Substitutions in an antibody Fv against an HTH cro/C1-type protein

The target was an HTH cro/C1-type domain-containing protein from Bacteroidota.

Target sequence, possibly a single domain: MKGRDQQYLKAFGKHLDELIKAKGMTPEEVAAIGNLETKQIYRVKNGEHSPTLATIISIAEGLHVHPKELFDFNFEAFK

Starting Fv, numbered sequentially along each chain: VH: EVQLQQSGAELVRAGSSVKMSCKASGYTFTDYYMNWVKQRPGQGLEWIGYIFPPVDVAKYNEKFKGKTTLTVDKSSSTAYMQLRSLTSEDSAVYFCARQNQGDKDDGVDYWGQGTTLTVSS VL: DIQMTQTTSSLSASLGDRVTISCRASQDVDKFLNWYQQKPDGTVSLLIYYASKLFSGVPSRFSGSGSGTDYSLTISNLEQEDIATYFCQQIEDSPYTFGGGTKLEIK

Predicted complex (target, then binder):
């Protein structure tokens, strides 16, 4: 995994964590509602895994947000 | 002290339904998953599923979908398991067990005493 | 489904012995592997979680190890109270399957 890719996954995970908190939810609640294993949320939130599109959709379902909101953060390489 | 007190033994006829309970105490009921596990006489353990009380969402072993319904009553800190269309294959001891699903800190840590179900023809 | 295999179904040992119980998964479970003790009266207790973490209140003579597909539980200085059946369980992916169990007896 290239350094930029790892940096993006960390930023994505940080944004996911902020969204979960902003919704007043826990990682466990998001996982349960989105039909995911809780460990999948932690792996993505911690920037340890690159989520599949299916996983991204499941996370969005768990949060009750449009999937586009999971990408709604600034990342330097996309200036 | 964490305790899971399960309802008493059941003797029921084939074809009927049964609903057993698991009353939790000594912890915040809505912070933990509740698992259900089946054990037939002289056999190993079989995971049925779990339910997460704060959002009232259950996940089932596919083998038990259609057979089993998991529910909770948050006001009484009680989890329930209903088994339907009972057959002799359903005769077993059934456990409830609490689970912490944390980041690499995930354990099914406290178990109820078990409920014995006997299905007669 | 992930299959969990405990090839030894029954084990005899003497008081004070060191015993090792093996558990193999059909695929990598990334240390999401628990060990349980079931006493003869049917009581089930957690011993080890995440392959090697000792649950609160469990004697230090119990230990777990392993990674990937191969895991083991070790009981040092075997005591009379350790007569039980020991189960492994993976919780990497549902359904959370158990091994077939290993019954430990004192000879």
């Amino acid at each position: 995994m290239k350094g930029r890719d790892q940096q993006y996954l960390k930023a994505f995970g940080k944004h996911l964590d902020e969204l979960i908190k902003a919704k007043g939810m826990t990682p466990e609640e998001v996982a349960a509602i989105g039909n995911l294993e809780t460990k999948q949320i932690y792996r993505v939130k911690n920037g340890e895994h690159s989520p599949t599109l299916a996983t991204i959709i499941s996370i969005a379902e768990g949060l009750h947000v449009h999937p586009k909101e999971l990408f709604d953060f600034n990342f330097e390489a996309f200036k | 002290e964490v305790q899971l007190q399960q309802s008493g033994a059941e003797l029921v006829r084939a074809g009927s339904s049964v609903k057993m309970s698991c009353k939790a105490s000594g912890y915040t009921f809505t912070d933990y998953y509740m698992n259900w596990v089946k054990q037939r006489p002289g056999q190993g353990l079989e995971w049925i599923g779990y339910i997460f009380p704060p959002v009232d969402v259950a996940k089932y072993n596919e083998k038990f979908k259609g057979k089993t319904t998991l529910t909770v009553d948050k006001s009484s800190s009680t989890a329930y398991m209903q088994l339907r269309s009972l057959t002799s294959e359903d005769s077993a001891v059934y456990f409830c067990a609490r689970q912490n699903q944390g980041d690499k800190d995930d354990g099914v840590d406290y178990w109820g005493q078990g409920t014995t179900l006997t299905v007669s023809s | 489904d992930i299959q969990m295999t405990q090839t030894t179904s029954s084990l005899s040992a003497s008081l004070g012995d060191r015993v090792t119980i093996s558990c193999r998964a059909s695929q990598d479970v990334d240390k999401f592997l628990n060990w349980y003790q079931q006493k003869p009266d049917g009581t089930v207790s957690l011993l080890i979680y995440y392959a090697s973490k000792l649950f609160s209140g469990v004697p230090s003579r119990f230990s777990g190890s392993g990674s990937g597909t191969d895991y083991s539980l070790t009981i040092s200085n075997l005591e009379q109270e350790d007569i039980a059946t020991y189960f492994c369980q993976q919780i990497e992916d549902s359904p959370y399957t158990f091994g077939g169990g290993t019954k430990l007896e004192i000879k």

All structures and binding outcomes here were computed, and none was measured.

The first candidate changed F to H at light position 55, where the phenylalanine had no steady contact with the target. Following the substitution, predicted binding was essentially unaltered. The histidine made no steady contact either, which probably explained the indifference, although some heavy-chain contacts shifted. The starting design remained the parent sequence, the best so far and the basis for the next candidate.

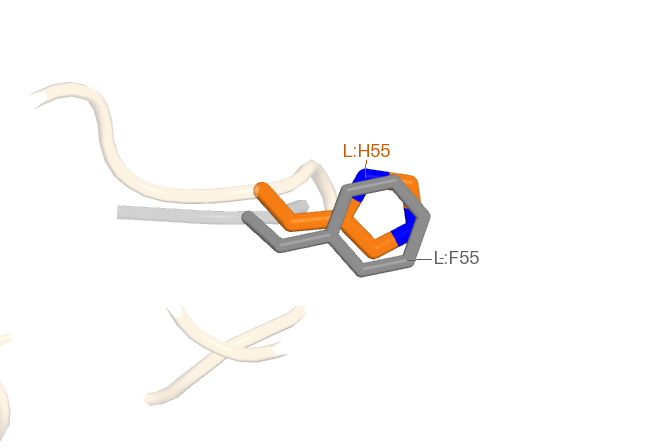
F to H at light position 55, with the old side chain gray and the new one orange; target residues, blue in close-ups, are too distant to appear. Each close-up shows one of several predicted models, with close polar atoms joined by dashes; the discussion ignores those that don't recur across predictions.

Next came K to I at heavy position 59. The lysine had formed a salt bridge with target E37. After the substitution, predicted affinity was far lower, and the parent sequence was kept. No reliable pose emerged, but isoleucine can supply neither a charge nor side-chain hydrogen bonds, a likely handicap beside this polar target loop.

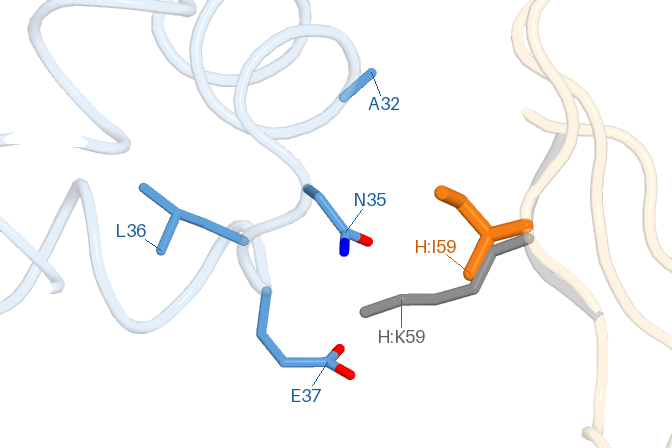
K to I at heavy position 59, laid onto the earlier pose, with target A32, N35, L36 and E37.

P to I at heavy position 54 was paired with F to N at light position 32. The proline had grazed target E29, and the phenylalanine had rested against target K39. This variant was predicted to bind far less tightly than the parent sequence and was dropped. It could not be placed with confidence. Losing an aromatic face against the lysine's hydrocarbon stem may have hurt, but the two substitutions were not separated.

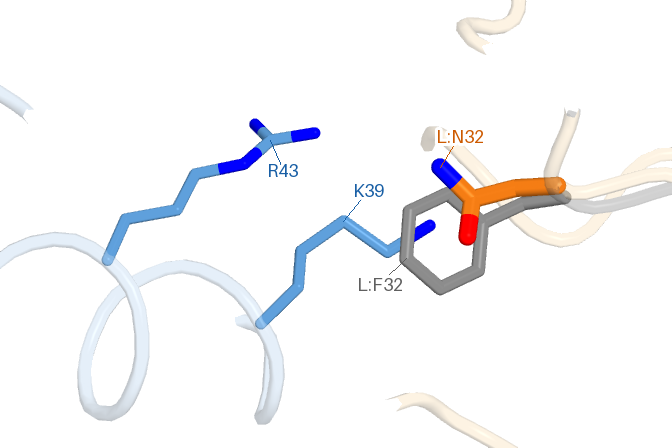
F to N at light position 32, with target K39 and R43.

V to I at heavy position 55 came with F to G at light position 32. The valine had touched target E29 and I33, and the phenylalanine target K39. Following these substitutions, modelled binding was greatly reduced, and neither was kept. The pose was uncertain. Glycine removed the side chain that had met K39, though the larger isoleucine could also have contributed.

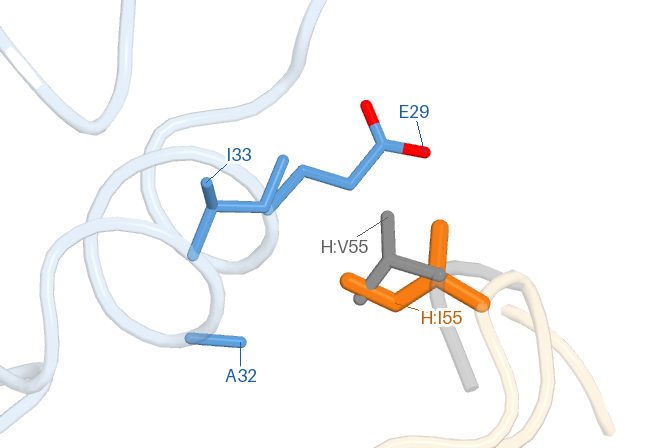
V to I at heavy position 55, with target E29, A32 and I33.

The next candidate changed V to I at heavy position 57, where valine had lain against target A32. After the substitution, predicted affinity was higher, and this became the parent sequence. Heavy I57 reached both A32 and I33 on the target helix, while light E92 lost a backbone hydrogen bond to target K39. The extra carbon probably let the side chain cover more of this small nonpolar patch.

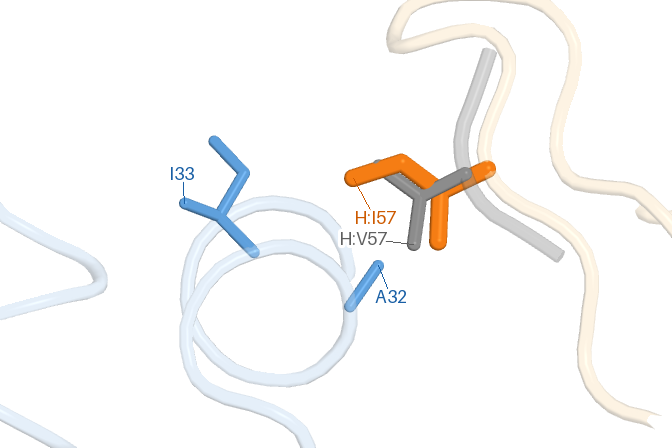
V to I at heavy position 57, with target A32 and I33.

V to S at heavy position 55 replaced the valine that sat against target E29 and I33. The serine variant was expected to bind far less tightly than the parent sequence and was set aside. There was no dependable pose to inspect. Serine is smaller and polar, so lost nonpolar contact near I33 was a plausible cause.

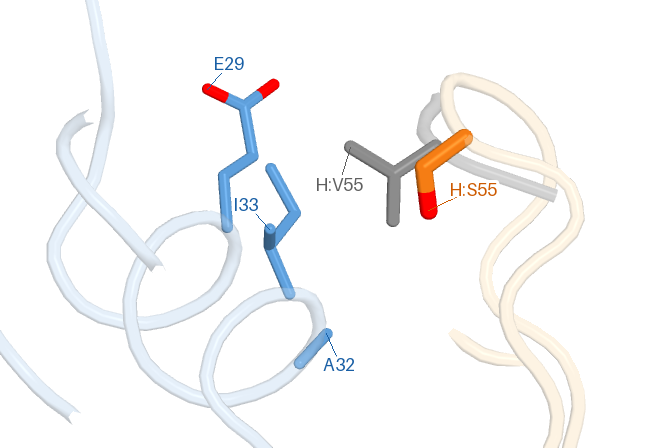
V to S at heavy position 55, laid onto the earlier pose, with target E29, A32 and I33.

D to P at heavy position 31 was combined with P to K at heavy position 54. The aspartate had made no lasting target contact, and the proline had only brushed target E29. Following the pair, predicted binding was enhanced, and both entered the parent sequence. Heavy K54 lay against E29 and formed a salt bridge with it, while heavy P31 stayed out of contact. Heavy F52 gained contact with target A32, and heavy V55 lost it with E29. The new charge pair was the likeliest explanation, though the lysine was never tried alone.

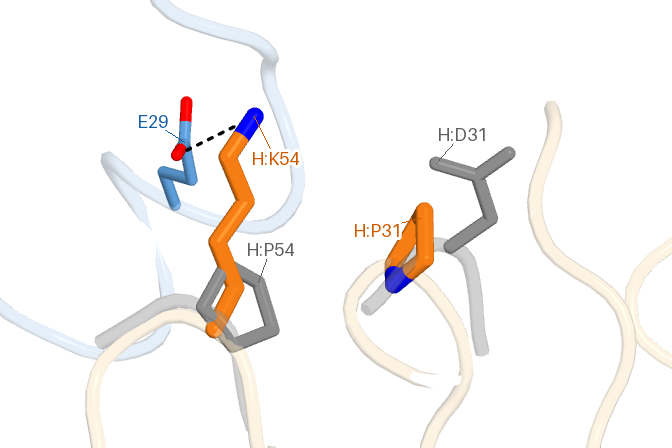
P to K at heavy position 54 and D to P at heavy position 31, with target E29.

D to P at heavy position 103 altered a CDR-H3 residue that had leaned on target Y42 and hydrogen-bonded to target N46. After the substitution, computed affinity was much lower, so the aspartate stayed. Proline kept the Y42 contact but could not replace the hydrogen bond. Heavy G102 also lost its backbone bond to target E28, and heavy V55 its contact with target I33, suggesting that the rigid proline disturbed the loop and its seating.

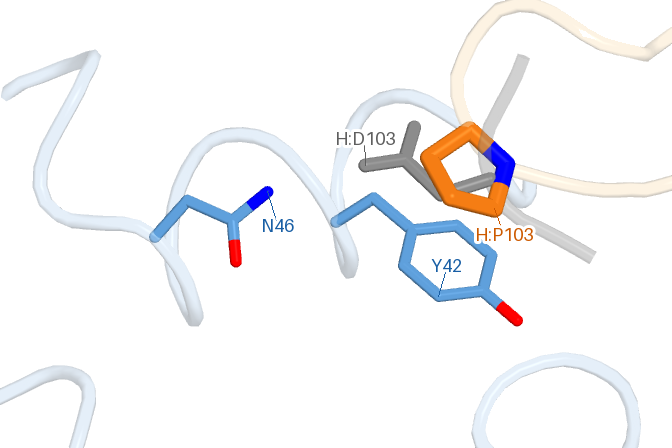
D to P at heavy position 103, with target Y42 and N46.

G to N at heavy position 102 was tried with F to E at light position 32. The glycine backbone had bonded to target E28, and the phenylalanine had met target K39. This variant was predicted to bind less tightly than the parent sequence and was not kept. Heavy N102 hydrogen-bonded to target Y42 instead. Light E32 touched K39 without forming a salt bridge, and, among other shifts, heavy D106 lost its own bridge to K39. The new bond apparently did not repay the losses.

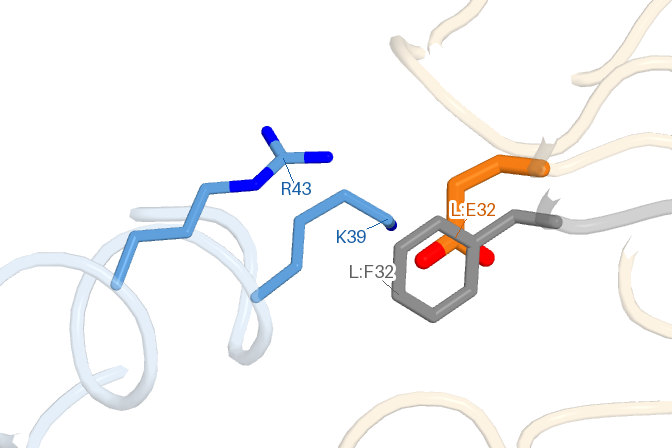
F to E at light position 32, with target K39 and R43.

V to D at heavy position 55 replaced a valine that by then contacted only target I33. Following the substitution, predicted binding was sharply reduced, and the valine was retained. The aspartate sat close to target E29, and the backbone bonds from heavy G102 to target E28 and from light S94 to target E37 disappeared. Like charges probably repelled, and the serine result suggested that giving up a nonpolar side chain was itself costly.

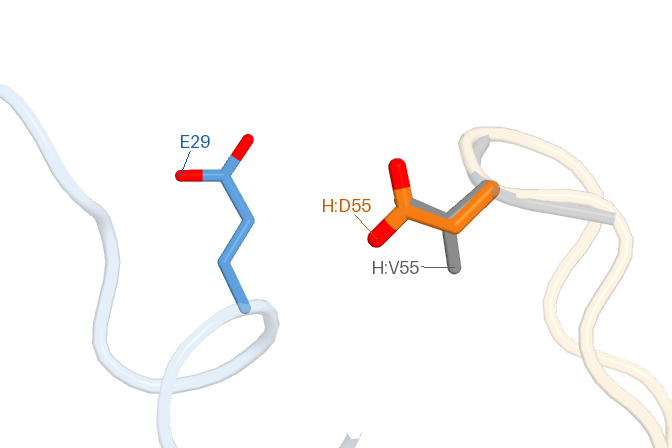
V to D at heavy position 55, with the old binder laid onto the new pose beside target E29.

G to M at heavy position 102 was paired with I to W at light position 91. Both old residues had hydrogen-bonded through their backbones, the glycine to target E28 and the isoleucine to target K39. After the substitutions, predicted affinity was far lower, and both were discarded. No trustworthy pose was available to explain this, though either bulkier side chain might have crowded the interface.

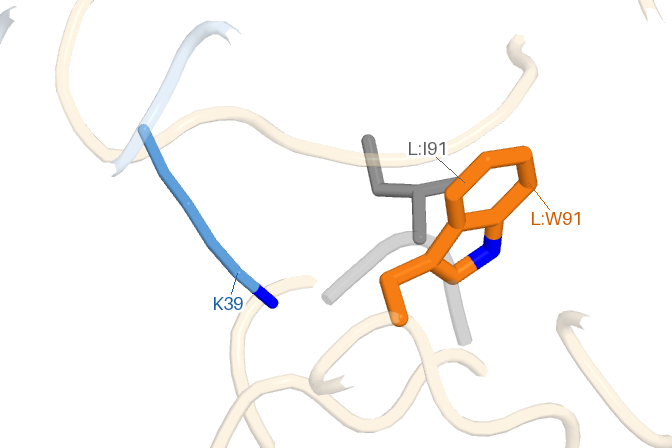
I to W at light position 91, with target K39.

The next candidate carried G to L at heavy position 102 and Y to M at light position 96. The glycine backbone had bonded to target E28, while the tyrosine had both touched and hydrogen-bonded to target E37. This variant was expected to bind much less tightly than the parent sequence and was dropped. Leucine only grazed E28 and target Y42, and methionine touched E37 without the hydrogen bond. Heavy Y50 gained a bond to E37, but other losses included the salt bridge from heavy D106 to target K39. The missing hydroxyl may have mattered, and the loop may have needed glycine's flexibility, although no replacement of that glycine was tried alone.

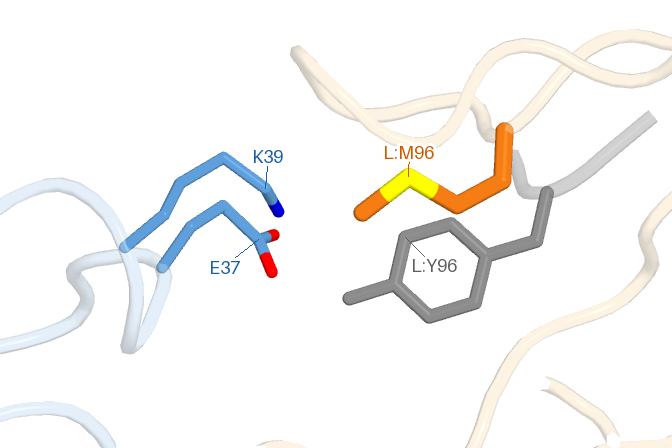
Y to M at light position 96, with target E37 and K39.

K to T at heavy position 59 accompanied D to R at light position 30. The old residues had formed salt bridges with target E37 and R43, respectively. Following these substitutions, modelled binding was reduced, and the parent sequence stood. Heavy T59 made no steady contact, light R30 lay against the similarly charged R43, and light S94 lost a hydrogen bond to E37. Removing two charge pairs was the probable cause, though the contacts did not explain why the drop was milder than with isoleucine at heavy position 59.

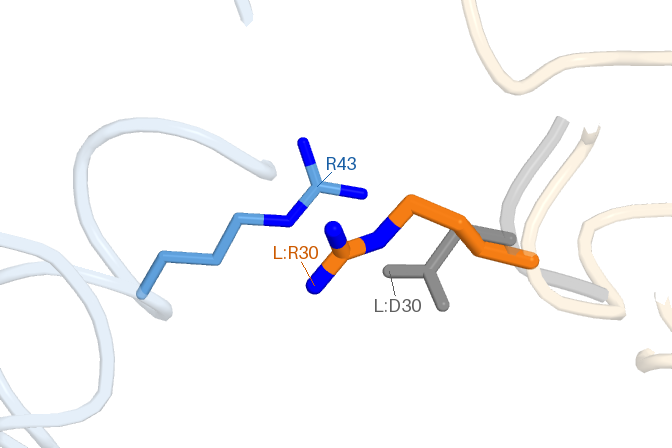
D to R at light position 30, with target R43.

F to L at heavy position 52 came with D to I at light position 93 and S to R at light position 94. The phenylalanine had covered target E28, E29 and A32. The aspartate had sat near the similarly charged target E37, to which the serine had hydrogen-bonded. After the substitutions, predicted affinity was higher, and all three entered the parent sequence. Light R94 kept the backbone bond to E37, lay along it and added a salt bridge, while light I93 only brushed it. Heavy L52 still touched E28 and E29. Heavy K59 traded its bridge to E37 for hydrogen bonds to target N35 and the A32 backbone, and heavy Y33 lost its bond to target T38. Better charge matching around E37 probably drove the gain, but no substitution was isolated.

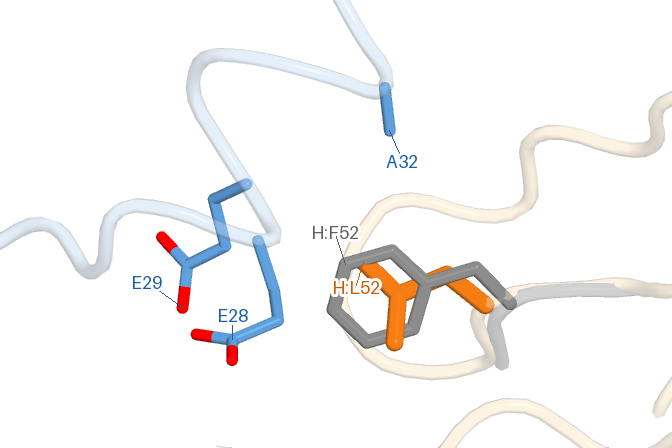
F to L at heavy position 52, with target E28, E29 and A32.

I to A at heavy position 57 was combined with F to I at light position 32. The old isoleucine had spanned target A32 and I33, and the phenylalanine had rested on target K39. This variant was predicted to bind far less tightly than the parent sequence and was not kept. Alanine reached only A32, light I32 still met K39, and the bonds from heavy K59 to target N35 and heavy G102 to target E28 were lost. Uncovering I33 plausibly hurt, as might losing the aromatic ring.

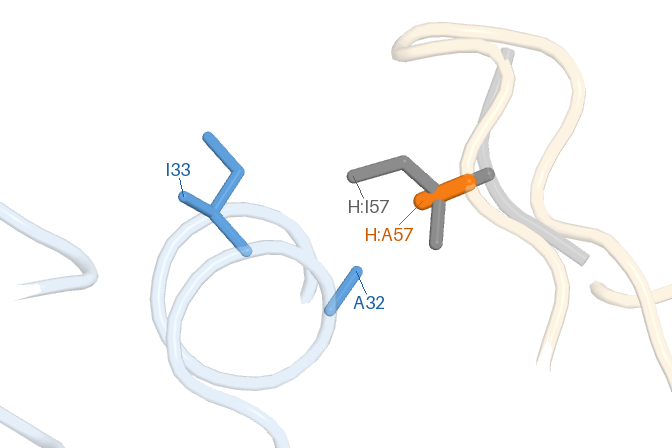
I to A at heavy position 57, with target A32 and I33.

I to F at heavy position 57 was tried with D to G at heavy position 103 and I to L at light position 91. Heavy I57 had touched target A32 and I33, heavy D103 target Y42 and N46, and the light I91 backbone target K39. Following the substitutions, computed binding was greatly reduced, and none was retained. Phenylalanine touched only A32, glycine grazed Y42 without bonding to N46, and leucine preserved the bond to K39. A poorly fitting ring and the lost aspartate contacts were both plausible causes.

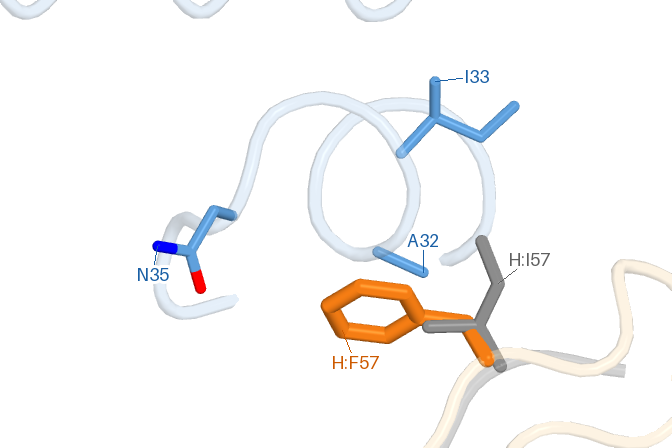
I to F at heavy position 57, with target A32, I33 and N35.

The best design overall carried heavy P31, L52, K54 and I57 with light I93 and R94. It was predicted to bind far more tightly than the start, with a confidently modelled interface.

Final Fv: VH: EVQLQQSGAELVRAGSSVKMSCKASGYTFTPYYMNWVKQRPGQGLEWIGYILPKVDIAKYNEKFKGKTTLTVDKSSSTAYMQLRSLTSEDSAVYFCARQNQGDKDDGVDYWGQGTTLTVSS VL: DIQMTQTTSSLSASLGDRVTISCRASQDVDKFLNWYQQKPDGTVSLLIYYASKLFSGVPSRFSGSGSGTDYSLTISNLEQEDIATYFCQQIEIRPYTFGGGTKLEIK

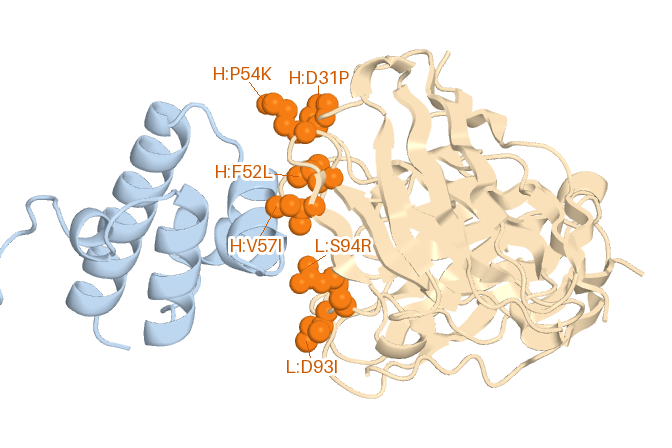
The final complex, with the target pale blue, the binder pale orange and the side chains that differ from the start as orange spheres.

Against the target helix spanning E28 to I33, the predictions favored nonpolar side chains of fitting size, most clearly isoleucine at heavy position 57 and valine at heavy position 55, with leucine tolerated at heavy position 52. Around that patch they favored complementary charges: heavy K54 for target E29, light R94 for target E37, and light D30 and E92 for target R43. The final model also paired heavy D106 with target K39 and heavy K104 with target E48, though neither was varied. The predictions supported keeping the polar contacts of heavy K59 and D103 and, on evidence from combined substitutions only, heavy G102 and the aromatic light F32 and Y96. They disfavored like charges beside target E29, E37 or R43, small polar residues at heavy position 55, and proline at heavy position 103.